Substitutions in a minibinder directed at bacterial ClpS

ClpS is a bacterial adapter protein that delivers substrates to the ATP-dependent Clp protease. The site considered here is a helical surface where nonpolar side chains lie among glutamates and lysines. All structures and outcomes described are computational predictions, and none has been measured in an experiment.

Target sequence: MSLNEPSIKQRTSSKVEKKEGYPPMYRVVLHNDDYTTMEFVVQILITVFGKSLEKASIIMLNIHKQGKGICGSYTREVAETKVNTVHHLAREQGFPLKSTMEKE

Starting binder sequence: MTAQEKWDMIFDKIEELVEMAHDGEGTPDGHKRELKKAEKAFKALVEESPEMKSKIGTFKLLAEVLRELIAKMEAQ

The two are predicted to dock like this:
């Protein structure tokens, strides 16, 4: 057995991972709070998540009414970047706006 | 009513108008009339209760969105 030939275990794992190997997607969520302004939430939805004014405002109203709203679906690293960017921009303005990500 | 309660009523009304217009409900002229009423009520609220100036950004945003939706309804 050559040093470059993986065990049957590794080859079997590779086949399963290849068949289900498309990257998992994560939804990015914004959470309501009593201090972040609605116009700031809309600005985040436009600038970070690429929403139109109309869509951003509907999502913002959903966050207000439902406690949270989905901003988009991304690969893990892109979702992490979006979450971190939201937190960075919110902190710069003194807002406690919380963003999370969850596997779809 | 307190100033906060008056704001809550104005906010609920303009939110309803935005959602209705987004769903294609009502008429452009009806929405324009209700928007003018909300603008008058909000102006009066800010004059009566200057602490409500903090809500100007939110109100102007929703009013702008409603105008865009009304224009969209008129243009179909």
């Amino acid at each position: 057995m050559s040093l470059n030939e993986p065990s049957i275990k590794q080859r079997t794992s590779s086949k399963v991972e290849k068949k289900e190997g498309y990257p998992p997607m994560y939804r990015v969520v914004l959470h309501n709070d009593d201090y972040t302004t609605m116009e700031f939430v809309v600005q985040i939805l436009i600038t970070v998540f690429g929403k139109s004014l109309e869509k951003a405002s509907i999502i913002m109203l959903n966050i207000h009414k439902q406690g949270k709203g989905i901003c988009g679906s991304y690969t893990r690293e892109v979702a992490e970047t979006k979450v971190n960017t939201v937190h960075h921009l919110a902190r710069e303005q003194g807002f406690p706006l919380k963003s999370t990500m969850e596997k779809e | 009513m307190t100033a906060q309660e008056k704001w809550d009523m104005i906010f609920d009304k303009i939110e309803e108008l935005v959602e209705m217009a987004h769903d294609g409900e009502g008429t452009p002229d009806g929405h324009k009339r209700e928007l003018k009423k909300a603008e008058k009520a909000f102006k009066a609220l800010v004059e009566e209760s200057p602490e409500m100036k903090s809500k100007i950004g939110t109100f102007k945003l929703l009013a702008e969105v409603l105008r865009e939706l009304i224009a969209k309804m008129e243009a179909q």

The 76-residue binder meets ClpS through its first and third helices. In the starting model, helix 1 faces target Met38, Ile58, Leu61, His64 and Lys65, while helix 3 runs across target Met38, Glu39, Val42, Leu53, Glu54, Ser57 and Leu61. Each variant is made from, and compared with, the working design, meaning the highest-ranked sequence up to that point.

The first variant combines Leu61Ser and Lys72Arg in helix 3 and ranks far lower than the starting design. Binder Leu61 originally rests against target Glu39 and Val42, and binder Lys72 forms a salt bridge with target Glu54. The variant cannot be placed reliably on ClpS. Since arginine preserves the charge, the loss of leucine's nonpolar bulk is the likelier cause, although the substitutions are not tested separately.

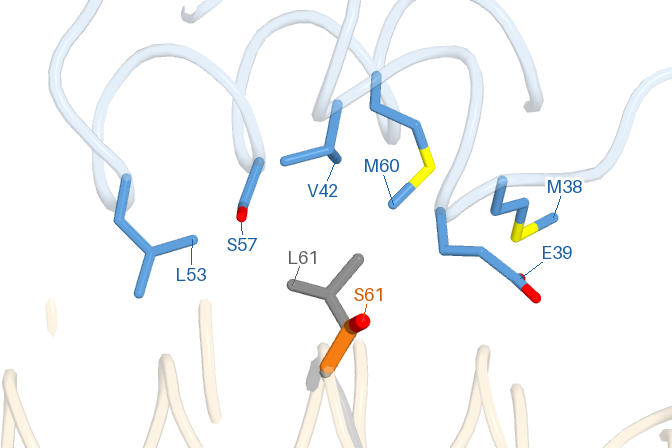
Leu61Ser overlaid on the earlier design's pose near target Glu39 and Val42, with the old side chain in gray, the new one in orange and target residues in blue. The close-ups each come from a single predicted structure, whose polar contacts are dashed; some don't hold up in repeat predictions, and the text doesn't count them.

Gly57Glu, in helix 3, is computed to be unfavorable. The binder's glycine only grazes target Glu39, whereas the glutamate lies against it. The added contact brings like charges together, which may explain the cost.

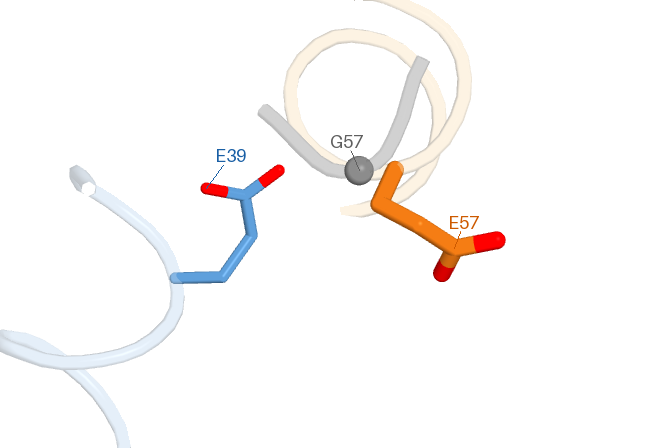
Gly57Glu beside target Glu39.

His22Ile, in helix 1, is predicted to be severely damaging. The binder's histidine sits against target Ile58, and with isoleucine the model finds no dependable binding arrangement. A nonpolar replacement might seem suited to that neighbor, but a branched chain may be a poor substitute for a flat ring.

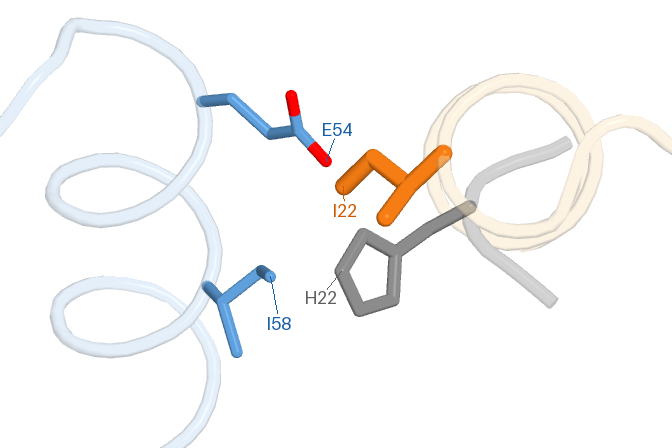
His22Ile with target Glu54 and Ile58.

The Leu69Phe variant underperforms in silico. Leucine at this helix 3 position contacts target Glu54, and phenylalanine keeps that contact while also reaching target Ile58. The contacts alone do not account for the decline.

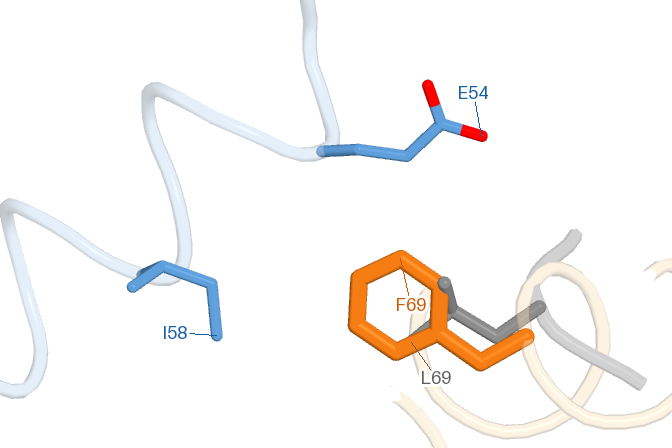
Leu69Phe with target Glu54 and Ile58.

Pairing Val18Tyr in helix 1 with Gly57Tyr in helix 3 is expected to give a much weaker binder. Binder Val18 originally lies against target Leu61, and binder Gly57 brushes target Glu39. The variant has no convincing modeled complex. Either large ring could crowd a space that held a small residue.

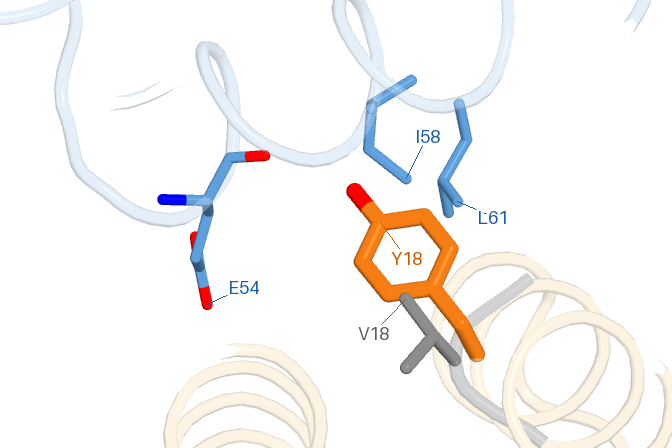
Val18Tyr overlaid on the earlier design's pose, with target Glu54, Ile58 and Leu61.

Glu64Thr, in helix 3, ranks higher and becomes the working design. The binder's glutamate lies against target Leu53, while the shorter threonine hardly reaches it. The gain may come from removing a charged group from beside a nonpolar side chain, where it would have less access to water.

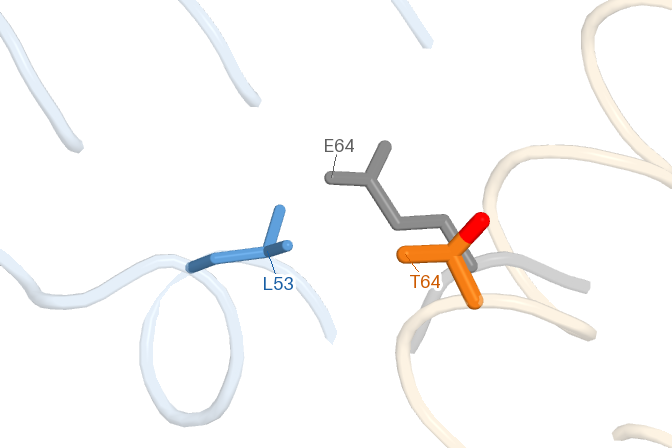
Glu64Thr beside target Leu53.

On this new background, Gly57Asn with Leu62Trp is computed to be strongly unfavorable. Both lie in helix 3, and the asparagine, like glycine, has only marginal contact with target Glu39. Binder Leu62 contacts target Leu61, whereas tryptophan also spreads over target Met38, Ser57 and Met60. Meanwhile, the binder's own Leu61 loses contact with target Glu39. The bulky indole may be displacing its neighbor, though a contribution from the asparagine cannot be excluded.

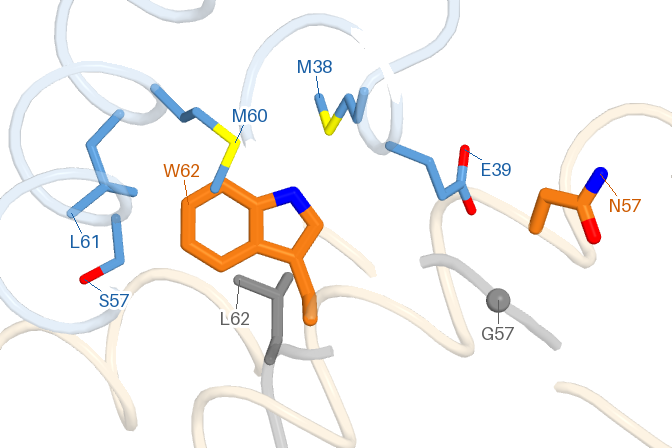
Leu62Trp and Gly57Asn with target Met38, Glu39, Ser57, Met60 and Leu61.

Phe11Val, in helix 1, ranks far below the working design. The binder's phenylalanine spans target Met38, Leu61 and His64, but valine retains only glancing contact with Met38 and His64 of that patch. Elsewhere, binder Thr58 gains contact with target Met38, and binder Val65 parts from target Leu53. The ring appears both to cover this patch and to help set how the binder sits.

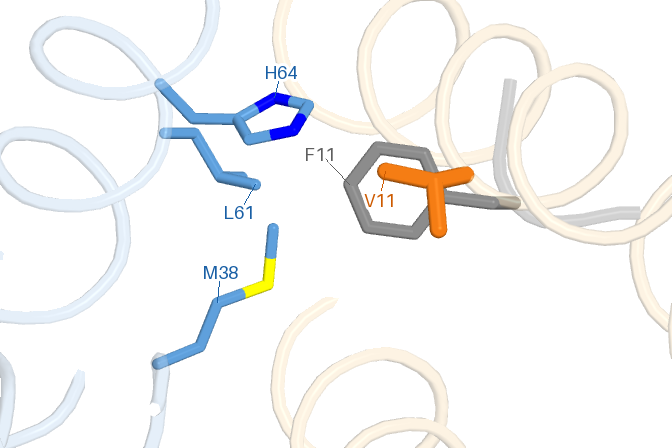
Phe11Val with target Met38, Leu61 and His64.

Thr58His is predicted to be highly damaging. In helix 3 of the working design, threonine is hydrogen-bonded to target Glu39, including through the backbone. With histidine, the binder's placement becomes uncertain. A compact side chain may be needed for this close approach to the target.

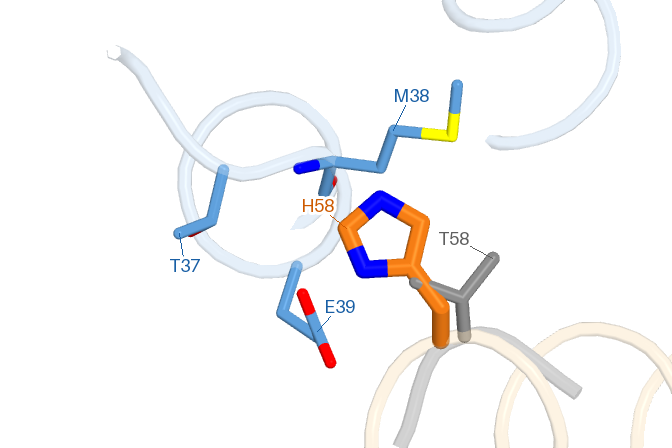
Thr58His with target Thr37, Met38 and Glu39.

Glu15Leu, in helix 1, underperforms by a wide margin in silico. The binder's glutamate lies along target Leu61 and Lys65, and the leucine variant yields no trustworthy complex. Leucine could in principle supply nonpolar contact, so the missing negative charge near the target lysine is a plausible cause.

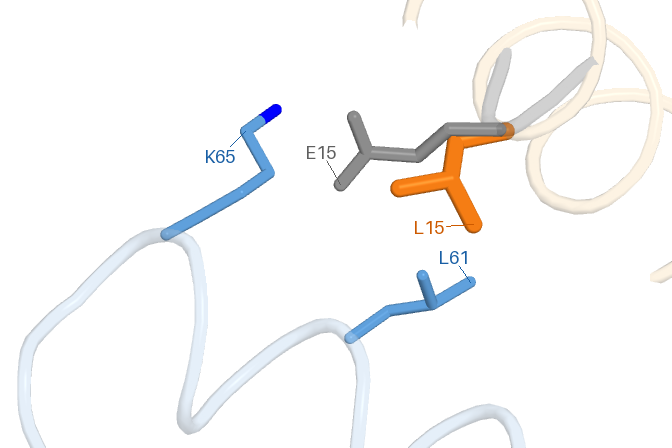
Glu15Leu overlaid on the earlier design's pose, with target Leu61 and Lys65.

His22Tyr is predicted to be advantageous and joins Glu64Thr in the working design. Tyrosine preserves the histidine's contact with target Ile58 and extends to target Glu54 and Lys55. Taken with the isoleucine result, this suggests that the position suits a flat ring, with the longer one able to lie along the carbon portions of the charged target side chains.

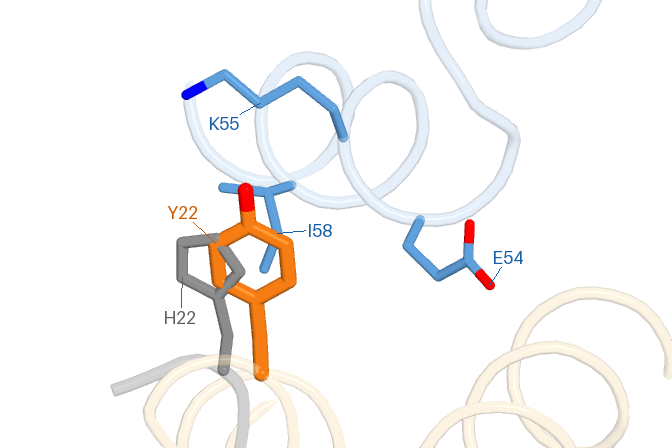
His22Tyr with target Glu54, Lys55 and Ile58.

Glu15Leu, now made with binder Tyr22 present, again ranks far lower. In this working design, the glutamate forms a salt bridge with target Lys65 as well as resting against it and target Leu61. Leucine once more leaves the binding arrangement unresolved, supporting the inference that the charge matters.

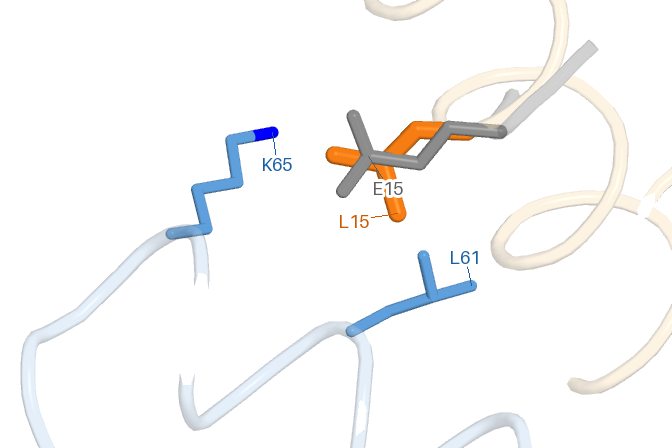
Glu15Leu with target Leu61 and Lys65.

The variant carrying Phe11Tyr and Lys72Arg is expected to be a weaker binder. Tyrosine keeps contact with target Met38 but gives up target Leu61 and His64. Arginine maintains the salt bridge to target Glu54 and also lies against that residue. Binder Val18 separates from target Leu61, as does binder Leu61 from target Val42. The added hydroxyl may fit poorly in a largely nonpolar patch, but its effect is not isolated.

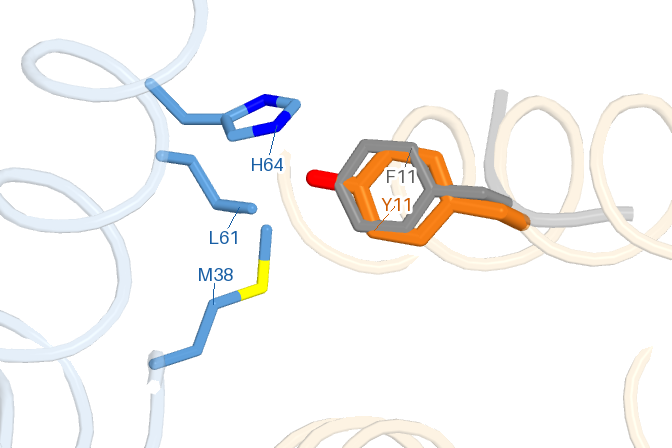
Phe11Tyr with target Met38, Leu61 and His64.

Phe11Gly together with Gly57Gln ranks lower. Glycine keeps none of the ring's target contacts in any stable way, and the glutamine only skims target Glu39, as its predecessor does. Binder Leu61 exchanges target Val42 for target Met38. Loss of the ring probably contributes, although the contacts do not explain why the drop is milder than for Phe11Val on the earlier background.

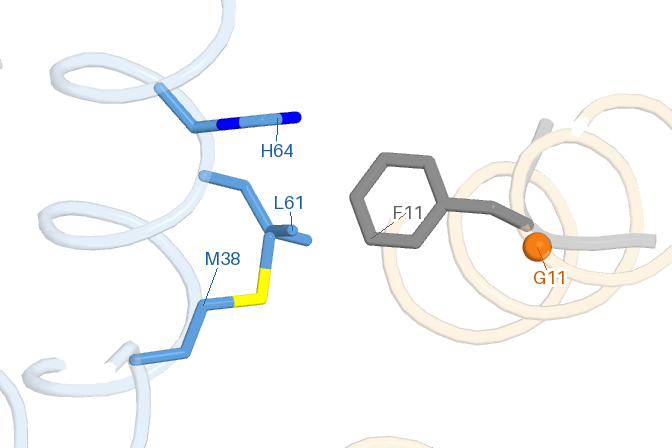
Phe11Gly with target Met38, Leu61 and His64.

Thr58Lys is computed to be unfavorable. At this stage the binder's threonine holds target Glu39 through a backbone hydrogen bond, which lysine retains while adding contact with target Met38. However, binder Val18 loses contact with target Leu61. As with histidine, a larger residue may disturb the fit, even though this one is opposite in charge to the nearby target glutamate.

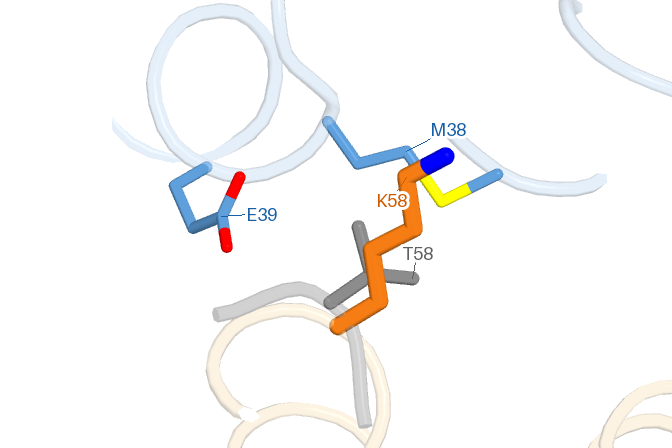
Thr58Lys with target Met38 and Glu39.

Leu69Phe, repeated on the current working design, greatly underperforms in silico. The ring again adds target Ile58 to the existing contact with target Glu54. This time binder Tyr22 loses target Glu54 and Lys55, and binder Leu61 loses target Val42. The phenylalanine and tyrosine may compete for the same surface, which would explain a heavier penalty than when the binder has His22.

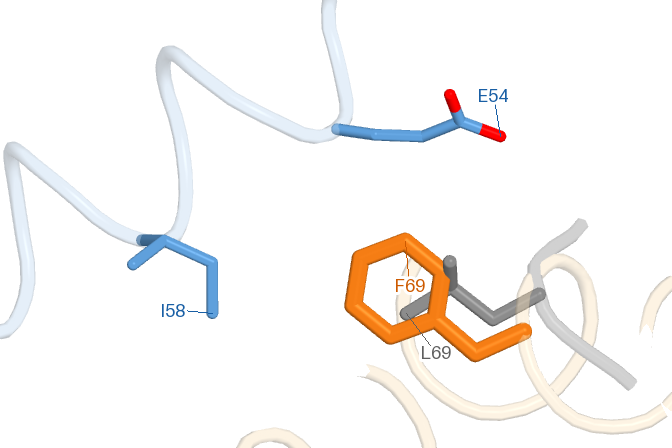
Leu69Phe beside target Glu54 and Ile58.

Glu68Ile, in helix 3, is predicted to be tolerated, ranking about level with the working design, and is not carried forward. It replaces a negative charge close to target Glu54 with a nonpolar side chain touching that residue. Removing the apparent repulsion seems insufficient by itself, perhaps because isoleucine offers the target's carboxylate no polar partner.

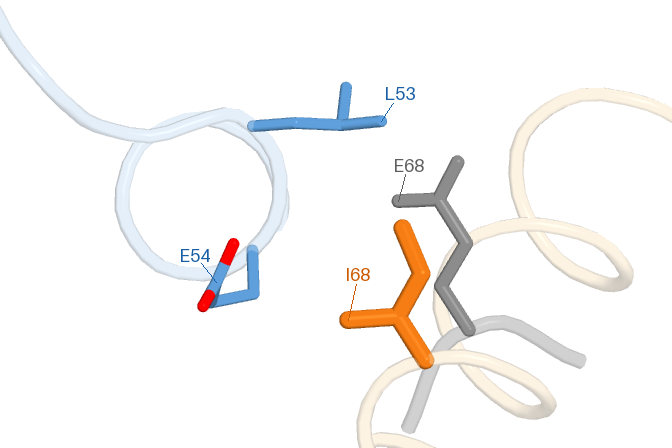
Glu68Ile with target Leu53 and Glu54.

Glu19Phe combined with Glu68Arg outperforms the working design in silico, and both substitutions are kept. In helix 1, binder position 19 trades a salt bridge with target Lys65 for contact with target Ile58, Leu61 and Asn62. In helix 3, the arginine lies along target Leu53 and Glu54 and turns a like-charge pairing with the latter into a salt bridge. Better nonpolar coverage and better charge matching are both plausible contributors, and neither can be credited alone.

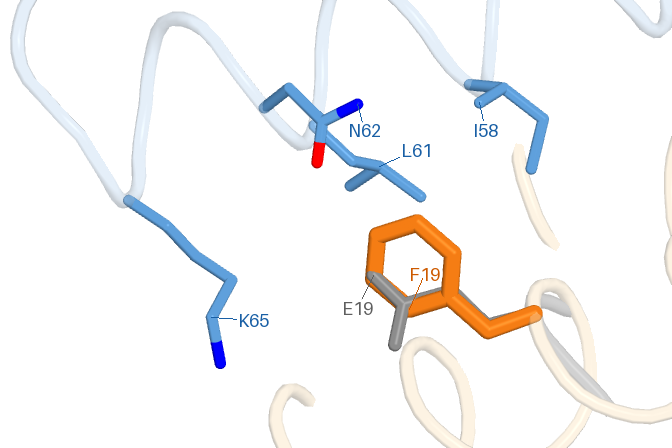
Glu19Phe with target Ile58, Leu61, Asn62 and Lys65.

With Phe11Leu and Phe19Asp, the design is expected to be a far weaker binder. Leucine reaches target Met38 but not target Leu61 or His64. Aspartate restores a salt bridge to target Lys65 at the expense of the ring's contacts with target Ile58, Leu61 and Asn62, and binder Thr58 picks up target Met38. These gains apparently cannot offset the loss of both aromatic rings, though each substitution's share is unknown.

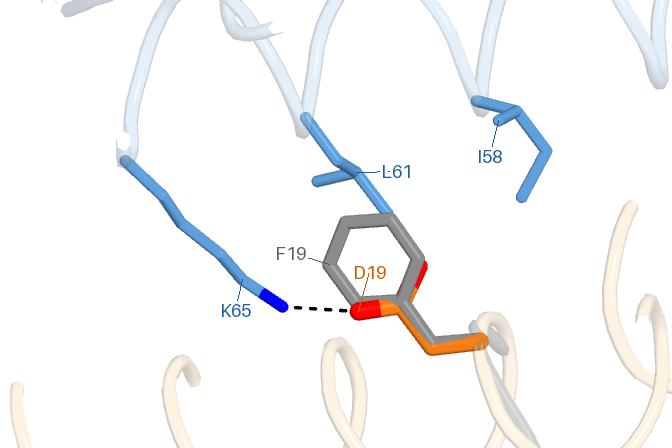
Phe19Asp with the old binder overlaid on the new pose, showing target Ile58, Leu61 and Lys65.

The best design overall carries Glu19Phe, His22Tyr, Glu64Thr and Glu68Arg. It ranks far higher than the starting design, and its interface is predicted with confidence.

Final binder sequence: MTAQEKWDMIFDKIEELVFMAYDGEGTPDGHKRELKKAEKAFKALVEESPEMKSKIGTFKLLATVLRRLIAKMEAQ

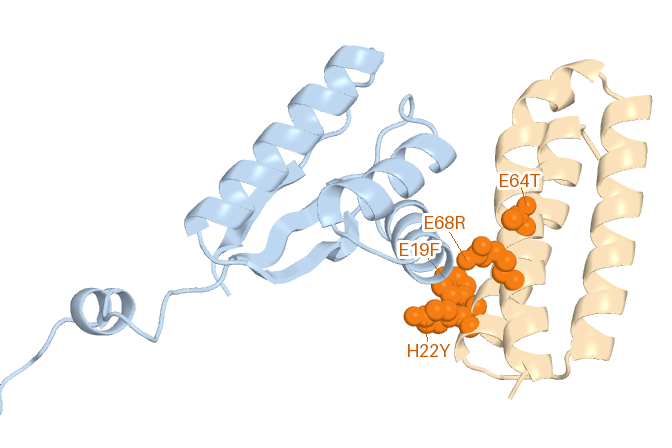
The whole final complex, with ClpS in pale blue, the binder in pale orange and side chains that differ from the start as orange spheres.

For this surface of ClpS, the predictions favor a first helix that lays aromatic rings over the target's nonpolar residues. Binder position 11 does best with phenylalanine, the only residue tried that spans target Met38, Leu61 and His64. Binder position 22 does best with tyrosine against target Glu54, Lys55 and Ile58. Between them, binder Phe19 covers target Ile58 and Leu61, and is favored at least in combination with binder Arg68. Aliphatic residues at binder Val18, Leu61, Leu62, Val65 and Leu69 complete the modeled packing, although of these only Leu69 is varied alone.

Around that core, the predictions favor complementary charges, with binder Glu15 facing target Lys65 and binder Arg68 and Lys72 facing target Glu54. They also favor compact threonines at binder position 58, which makes a backbone hydrogen bond to target Glu39, and at binder position 64, near target Leu53. In the binder, they argue against losing the rings at 11 and 22, exchanging the acid at 15 for leucine, placing an acid at 57, or adding bulk at 58 and 69. Large rings at 18 and 62 are also suspect, on the weaker evidence of paired substitutions. Several larger side chains touch more of ClpS yet rank lower, so added contact appears most useful when it suits the local chemistry and leaves neighboring contacts in place.